User: The target is an HdeA/HdeB family protein from Hyphomicrobiales.

Target sequence: MKQLVLTAAIVLATSTTLMAQGRPDSLMMTCAQAAGLVRSSGAAVVGTGPRLYDRYVSTKAYCTPMQYIDPAWVATRDVQACNIGYLCKEQTLEFNR

Starting binder: NAAIKIEIAIIMYLIKQLVRQPDKKLRKISYKIIKFRIKLTIRIVKRLIRSADSESREELKTLLKELKNQLAVLEDFMRDNN

Predicted complex (target, then binder):
């Protein structure tokens, strides 16, 4: 009984730490690491500043068919303007004339 | 160093237009122009690093890394889409 309680406590403690896992932050990576993360993942949510994050994609295939890709430059640990991939953008419609 | 930053901004704008270009022939023309501008700017920056003071040299090294990233992404885009 004591070993089953001890085993359960260890499992609960390890589960709690796994739930605290954070989002990749471009400011904590080199430009090569951040771009490599997006390329290897295909699509990744990456933090790019305090409370700033977006979903970055490596190709248009990770966007909906109605979207187009727009290159994204973000700050990284070693450079200020690193292209890590693309944002999916909606086609803009002109409503103001 | 301001002139190099302006050139990088122009390169970023041209890449943005290239990515949006649906015509493969026009994309290839734009690619050649942008590639030439990037490679030329890299050569200029490498020369400037040799004669720069310590503060300017570190800034120029950062700009060089940005230019190399721009070139790599340009090549990857063309490989994936042409």
């Amino acid at each position: 009984m004591k070993q089953l309680v001890l085993t359960a406590a260890i499992v609960l403690a390890t589960s709690t730490t796994l739930m605290a896992q954070g989002r990749p932050d471009s400011l904590m990576m080199t430009c090569a690491q951040a771009a490599g993360l997006v390329r290897s993942s295909g699509a990744a949510v990456v933090g790019t500043g305090p409370r700033l994050y977006d979903r970055y994609v490596s190709t248009k295939a990770y966007c909906t068919p109605m979207q187009y890709i727009d290159p994204a430059w973000v700050a990284t640990r070693d450079v200020q303007a690193c292209n890590i991939g693309y944002l999916c953008k909606e086609q803009t419609l002109e409503f103001n004339r | 160093n301001a002139a190099i930053k302006i050139e990088i901004a122009i390169i970023m704008y041209l890449i943005k237009q290239l990515v949006r270009q649906p015509d493969k022939k026009l994309r290839k023309i734009s690619y050649k122009i942008i590639k030439f501008r990037i490679k030329l700017t890299i050569r200029i920056v490498k020369r400037l690093i040799r004669s720069a003071d310590s503060e300017s040299r570190e800034e120029l090294k950062t700009l060089l890394k940005e230019l190399k990233n721009q070139l790599a992404v340009l090549e990857d885009f063309m490989r994936d889409n042409n």

Model: All structures and outcomes here are model predictions, untested by experiment.

User: Binder R20 rests against target Y68, while binder E66 touches target V79 and A81 and hydrogen-bonds to the Q80 and A81 backbone. What is the verdict on R20M with E66L: tighter, looser or the same?

Model: Much looser, by prediction. No reliable pose emerges. Leucine cannot make glutamate's hydrogen bonds, though either mutation could be responsible. The start remains the running best.

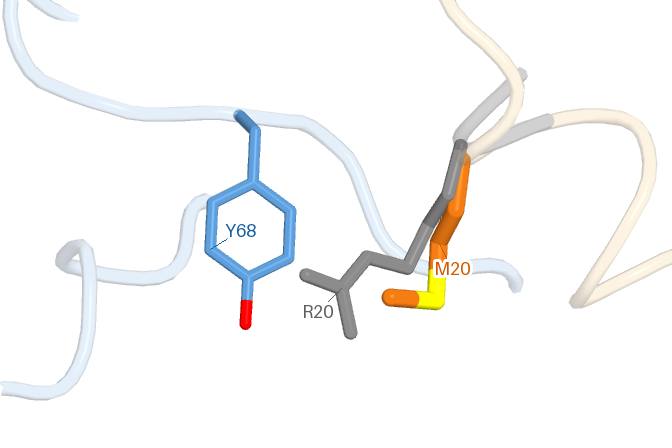
R20M overlaid on the earlier pose near target Y68, with the old side chain gray, the new one orange and the target blue. Dashes in these pictures mark polar contacts in a single prediction; the discussion ignores those that don't recur across predictions.

User: Binder N69 touches target C31, C82 and N83, hydrogen-bonding to N83's backbone; binder Q70 touches and hydrogen-bonds to target W73. Should N69M with Q70W enhance or reduce affinity?

Model: A sharp reduction is expected. The binder's placement becomes uncertain, perhaps because two amides give way to bulkier groups.

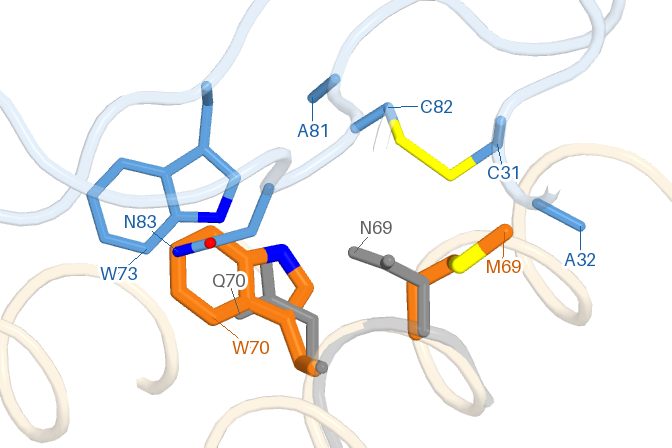
N69M and Q70W on the earlier pose, near target C31, W73 and N83.

User: E66T changes the binder's link to the target backbone, and D76K a residue grazing target R39. Is this a stronger or weaker binder?

Model: A far weaker one in the model, with no dependable pose. Threonine may be too short, or lysine may repel R39.

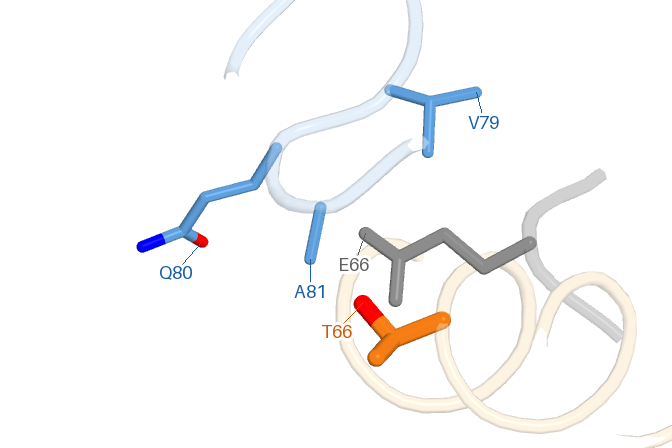
E66T beside target V79, Q80 and A81.

User: Binder K16 forms a salt bridge with target D70 and lies against P71. How does K16W rate?

Model: Very harmful, most likely. No convincing complex is predicted. Tryptophan cannot pair with D70's charge, and its bulk may add to the cost.

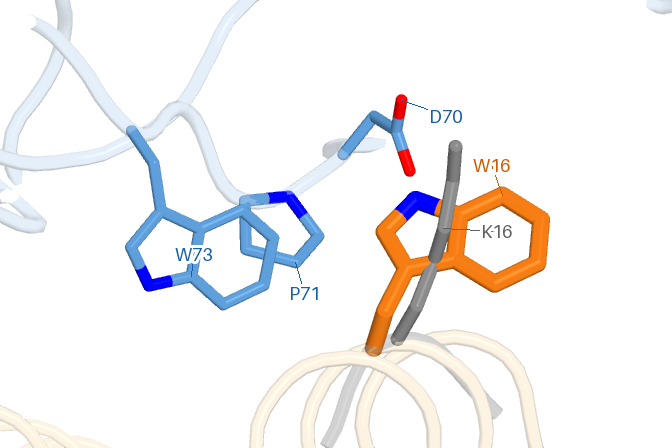
K16W on the earlier pose, near target D70, P71 and W73.

User: Binder K65 leans on target V79. How does K65H look?

Model: Poor; predicted binding deteriorates greatly, leaving no clear pose. A rigid, polar ring may suit V79 less than an aliphatic chain does.

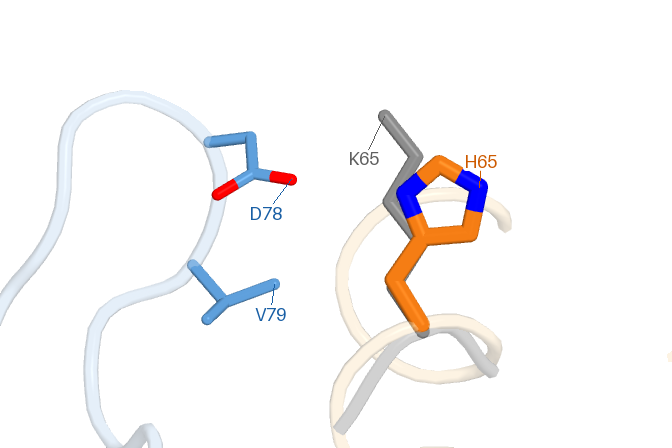
K65H beside target D78 and V79.

User: Tighter or looser after R20P with D76R, at the binder's contacts with target Y68 and R39?

Model: Far looser, the model suggests, with placement unresolved. Proline could distort the binder's first helix, and arginine brings a like charge toward R39.

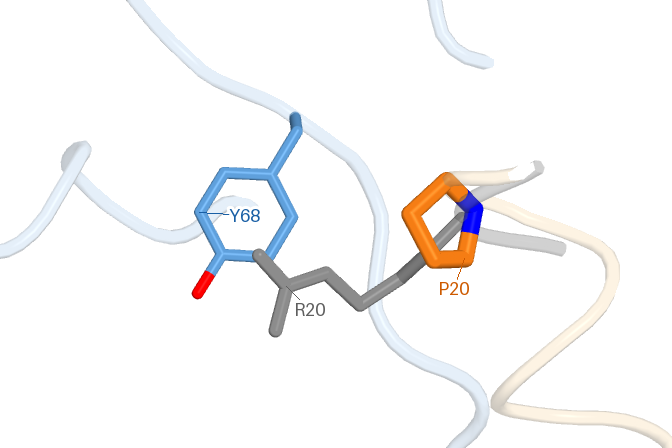
R20P on the earlier pose, near target Y68.

User: Binder T62 touches target V79, and binder N69 bonds to target N83's backbone. What is the verdict on T62N with N69S?

Model: Much looser in prediction, without a trustworthy pose. Serine may not reach that backbone, but this round cannot separate the mutations.

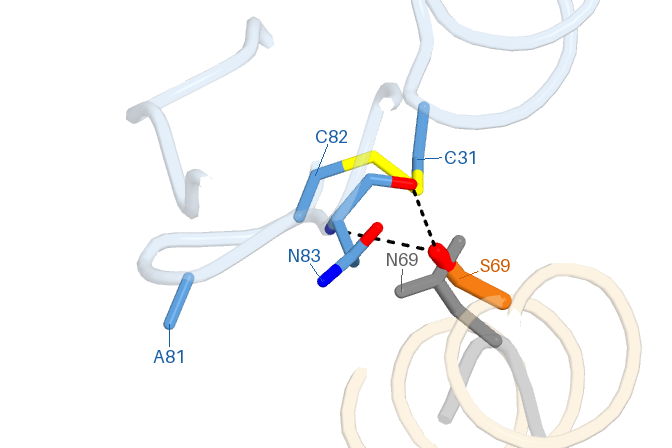
N69S among target C31, A81, C82 and N83.

User: Is N69T alone, at that same backbone contact, expected to enhance or reduce affinity?

Model: It is expected to reduce it greatly. The model finds no settled arrangement, suggesting that a short hydroxyl side chain cannot replace asparagine's amide here.

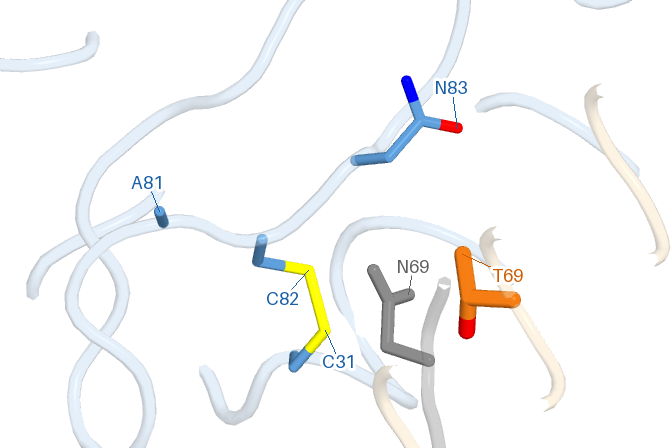
N69T among target C31, A81, C82 and N83.

User: Binder M12 sits on target W73, and binder E66 holds the target's V79 to A81 loop. Does M12L with E66M make a stronger or weaker binder?

Model: A much weaker one, as computed, with no reliable pose. Position 12 stays hydrophobic while 66 loses its carboxylate, though either change could matter.

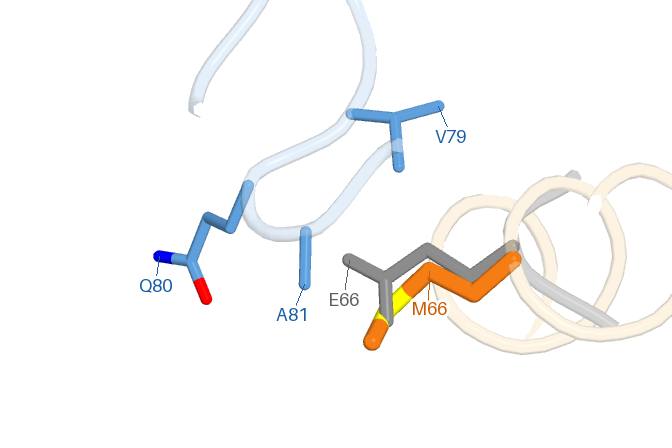
E66M beside target V79, Q80 and A81.

User: How does E66K rate by itself, at that same loop?

Model: Very harmful, most likely. The predicted pose is uncertain. Glutamate can accept hydrogen bonds from backbone NH groups and lysine cannot, which plausibly explains the loss.

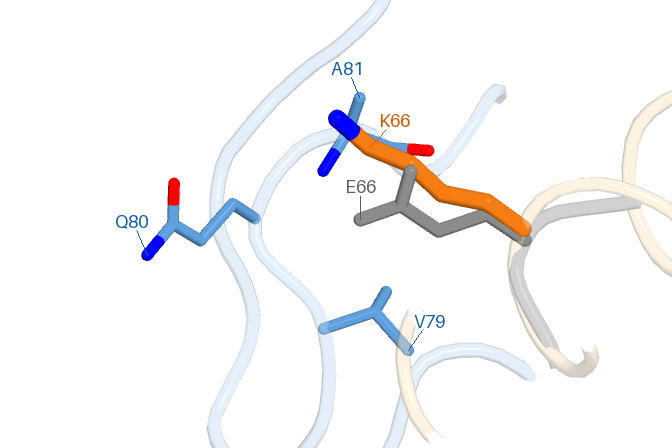
E66K on the earlier pose, near target V79, Q80 and A81.

User: Binder F77 presses against target Y86. How does F77L look?

Model: Poor; modelled binding falls steeply, and no clear complex emerges. Leucine is hydrophobic too, so the ring's size or flat face probably matters.

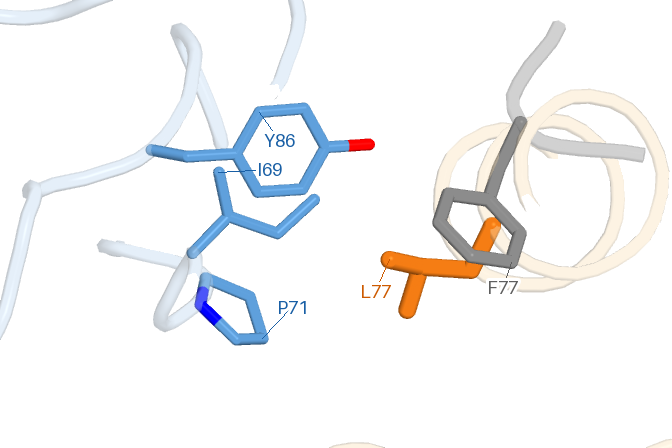
F77L near target I69, P71 and Y86.

User: Tighter or looser after E66F replaces the glutamate bonded to target Q80 and A81?

Model: Far looser, by prediction, with no dependable placement. Hydrophobic bulk apparently cannot substitute for those backbone hydrogen bonds.

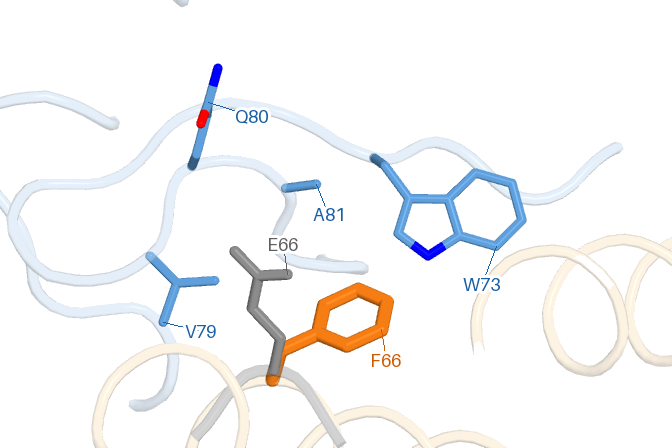
E66F near target W73, V79, Q80 and A81.

User: Binder V19 nestles among target I69, P71 and Y86, while binder D76 skims target R39. What is the verdict on V19A with D76T?

Model: Much looser in the model, with the pose unresolved. Alanine may underfill the hydrophobic patch, and threonine removes a charge complementary to R39.

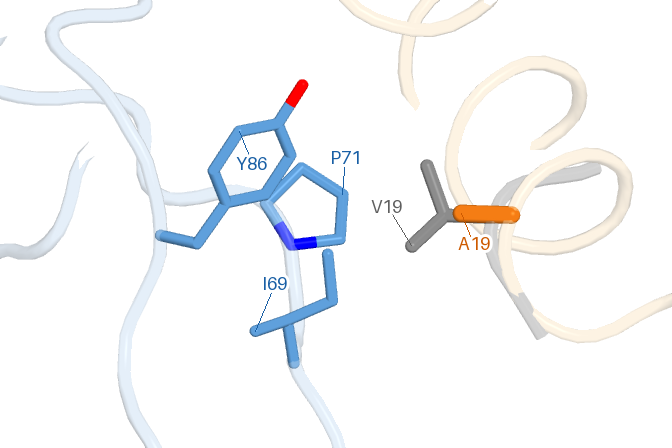
V19A on the earlier pose, near target I69, P71 and Y86.

User: Binder K65 contacts target V79, and binder V73 contacts target N83. Should K65L with V73A enhance or reduce affinity?

Model: The pair is expected to enhance it and becomes the running best. Both positions keep their partners. Binder M12 gains contact with target A81, while binder E66 loses its packing and hydrogen bond there. Leucine plausibly suits the nonpolar V79, but neither mutation is isolated.

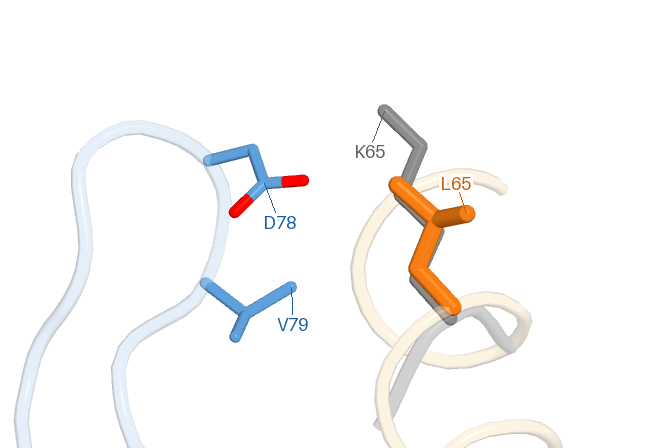
K65L beside target D78 and V79.

User: In that design, binder T62 touches target V79 and binder A73 touches target N83. Is the T62P, A73V variant stronger or weaker than the running best?

Model: Stronger, as predicted, and both mutations carry forward. P62 only brushes target D78 and V79, and the restored V73 still meets N83. Binder E66 regains its packing and bond with target A81, while binder N69 loses target C82. The contacts do not clearly explain the gain, but alanine at 73 is evidently dispensable.

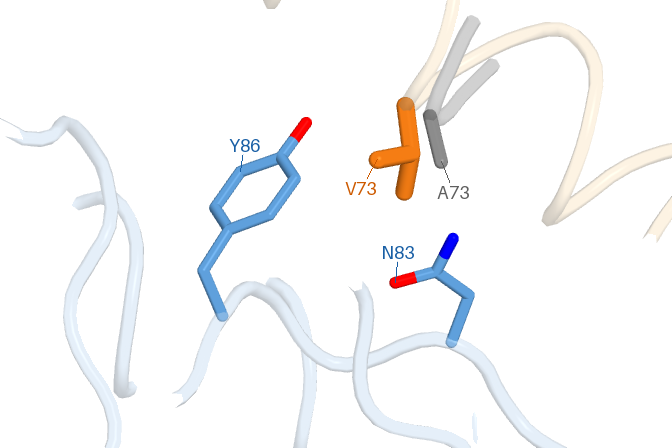
A73V beside target N83 and Y86.

User: Binder Q70 now lies against target W73 and hydrogen-bonds to N83. How does Q70Y rate?

Model: Beneficial, most likely; predicted binding improves, and Y70 joins the running best. It packs against target W73 and N83 and hydrogen-bonds to A81's backbone. The ring probably offers a broader packing surface while its hydroxyl reaches a new partner.

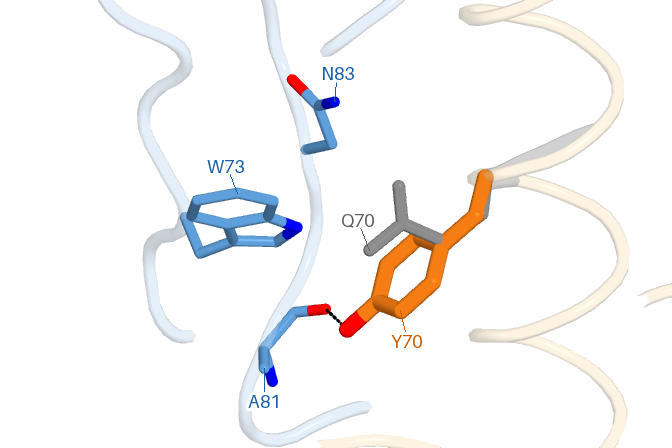
Q70Y among target W73, A81 and N83.

User: Binder E66 still bonds to target Q80 and A81, and binder D76 now packs and forms a salt bridge with target R39. How does E66Q with D76E look?

Model: Poor; computed binding worsens greatly, so neither is kept. E76 retains the salt bridge, but Q66 has no stable target contact, and binder L65 loses target V79. This hints that even a similarly sized amide cannot hold the loop, though D76E may contribute.

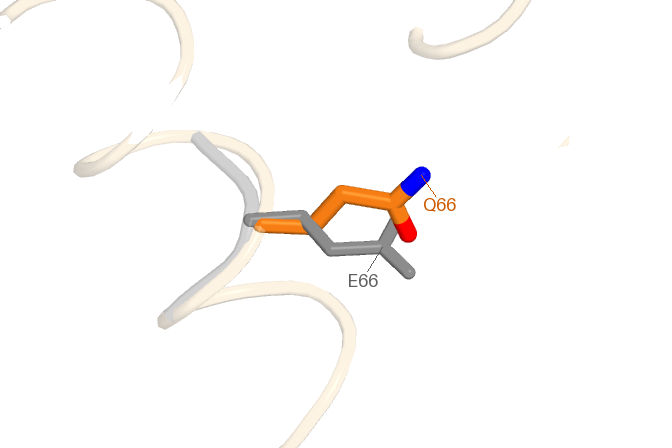
E66Q, with the old binder overlaid on the new pose.

User: Binder V19 sits among target I69, P71 and Y86; binder D80 forms a salt bridge with target R39 and touches T59. Tighter or looser after V19L with D80Q?

Model: Much looser, the model indicates, with no credible pose. Leucine may crowd the patch, glutamine forfeits the salt bridge, and either could be enough.

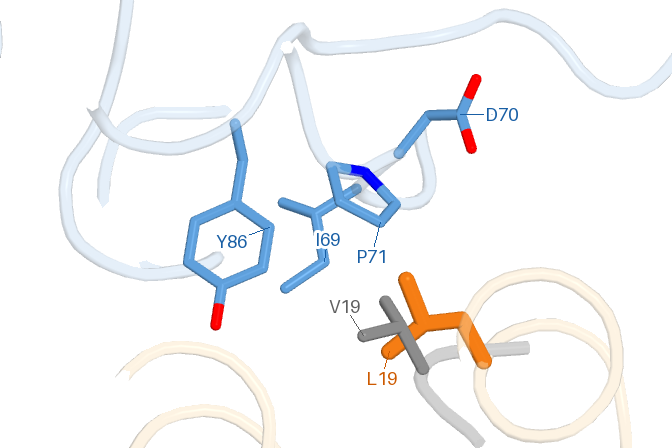
V19L near target I69, D70, P71 and Y86.

User: Binder M12 rests on target W73. What is the verdict on M12E?

Model: Far looser, by prediction, and the binder has no definite placement. Burying a charge against the tryptophan ring is probably costly.

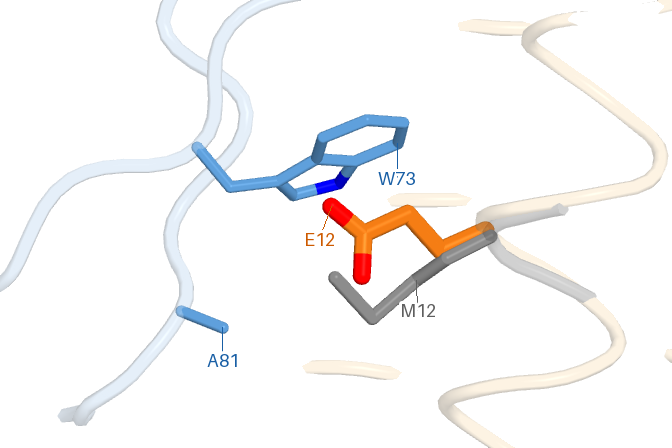
M12E on the earlier pose, near target W73 and A81.

User: Which design is best overall?

Model: The one carrying T62P, K65L and Q70Y, which has a confidently modelled interface and is predicted to bind far better than the start.

Its sequence: NAAIKIEIAIIMYLIKQLVRQPDKKLRKISYKIIKFRIKLTIRIVKRLIRSADSESREELKPLLLELKNYLAVLEDFMRDNN

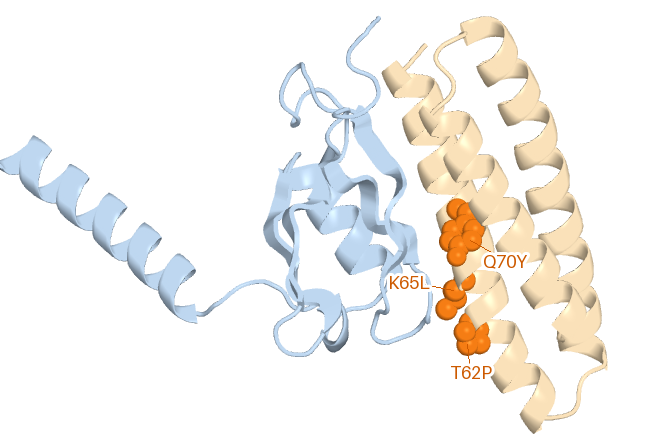
The whole final complex, with the target pale blue, the binder pale orange and side chains that differ from the start as orange spheres.

User: What does this target want from a binder?

Model: On the binder's first helix, the predictions favor hydrophobic M12 and I15 against target W73, a positive K16 for target D70, and a compact V19 among target I69, P71 and Y86.

On the third helix, they favor E66 and N69 for hydrogen bonds to the target backbone at Q80, A81 and N83. Aromatic side chains suit binder positions 70 and 77: tyrosine against target W73, and phenylalanine against target Y86. Binder L65 covers target V79, binder V73 meets target N83, and the binder's acidic D76 and D80 pair with target R39, though these residues, like P62, are varied only in pairs.

The predictions argue against replacing binder E66 or N69, giving up the K16 salt bridge, or placing glutamate at 12, histidine at 65 or leucine at 77.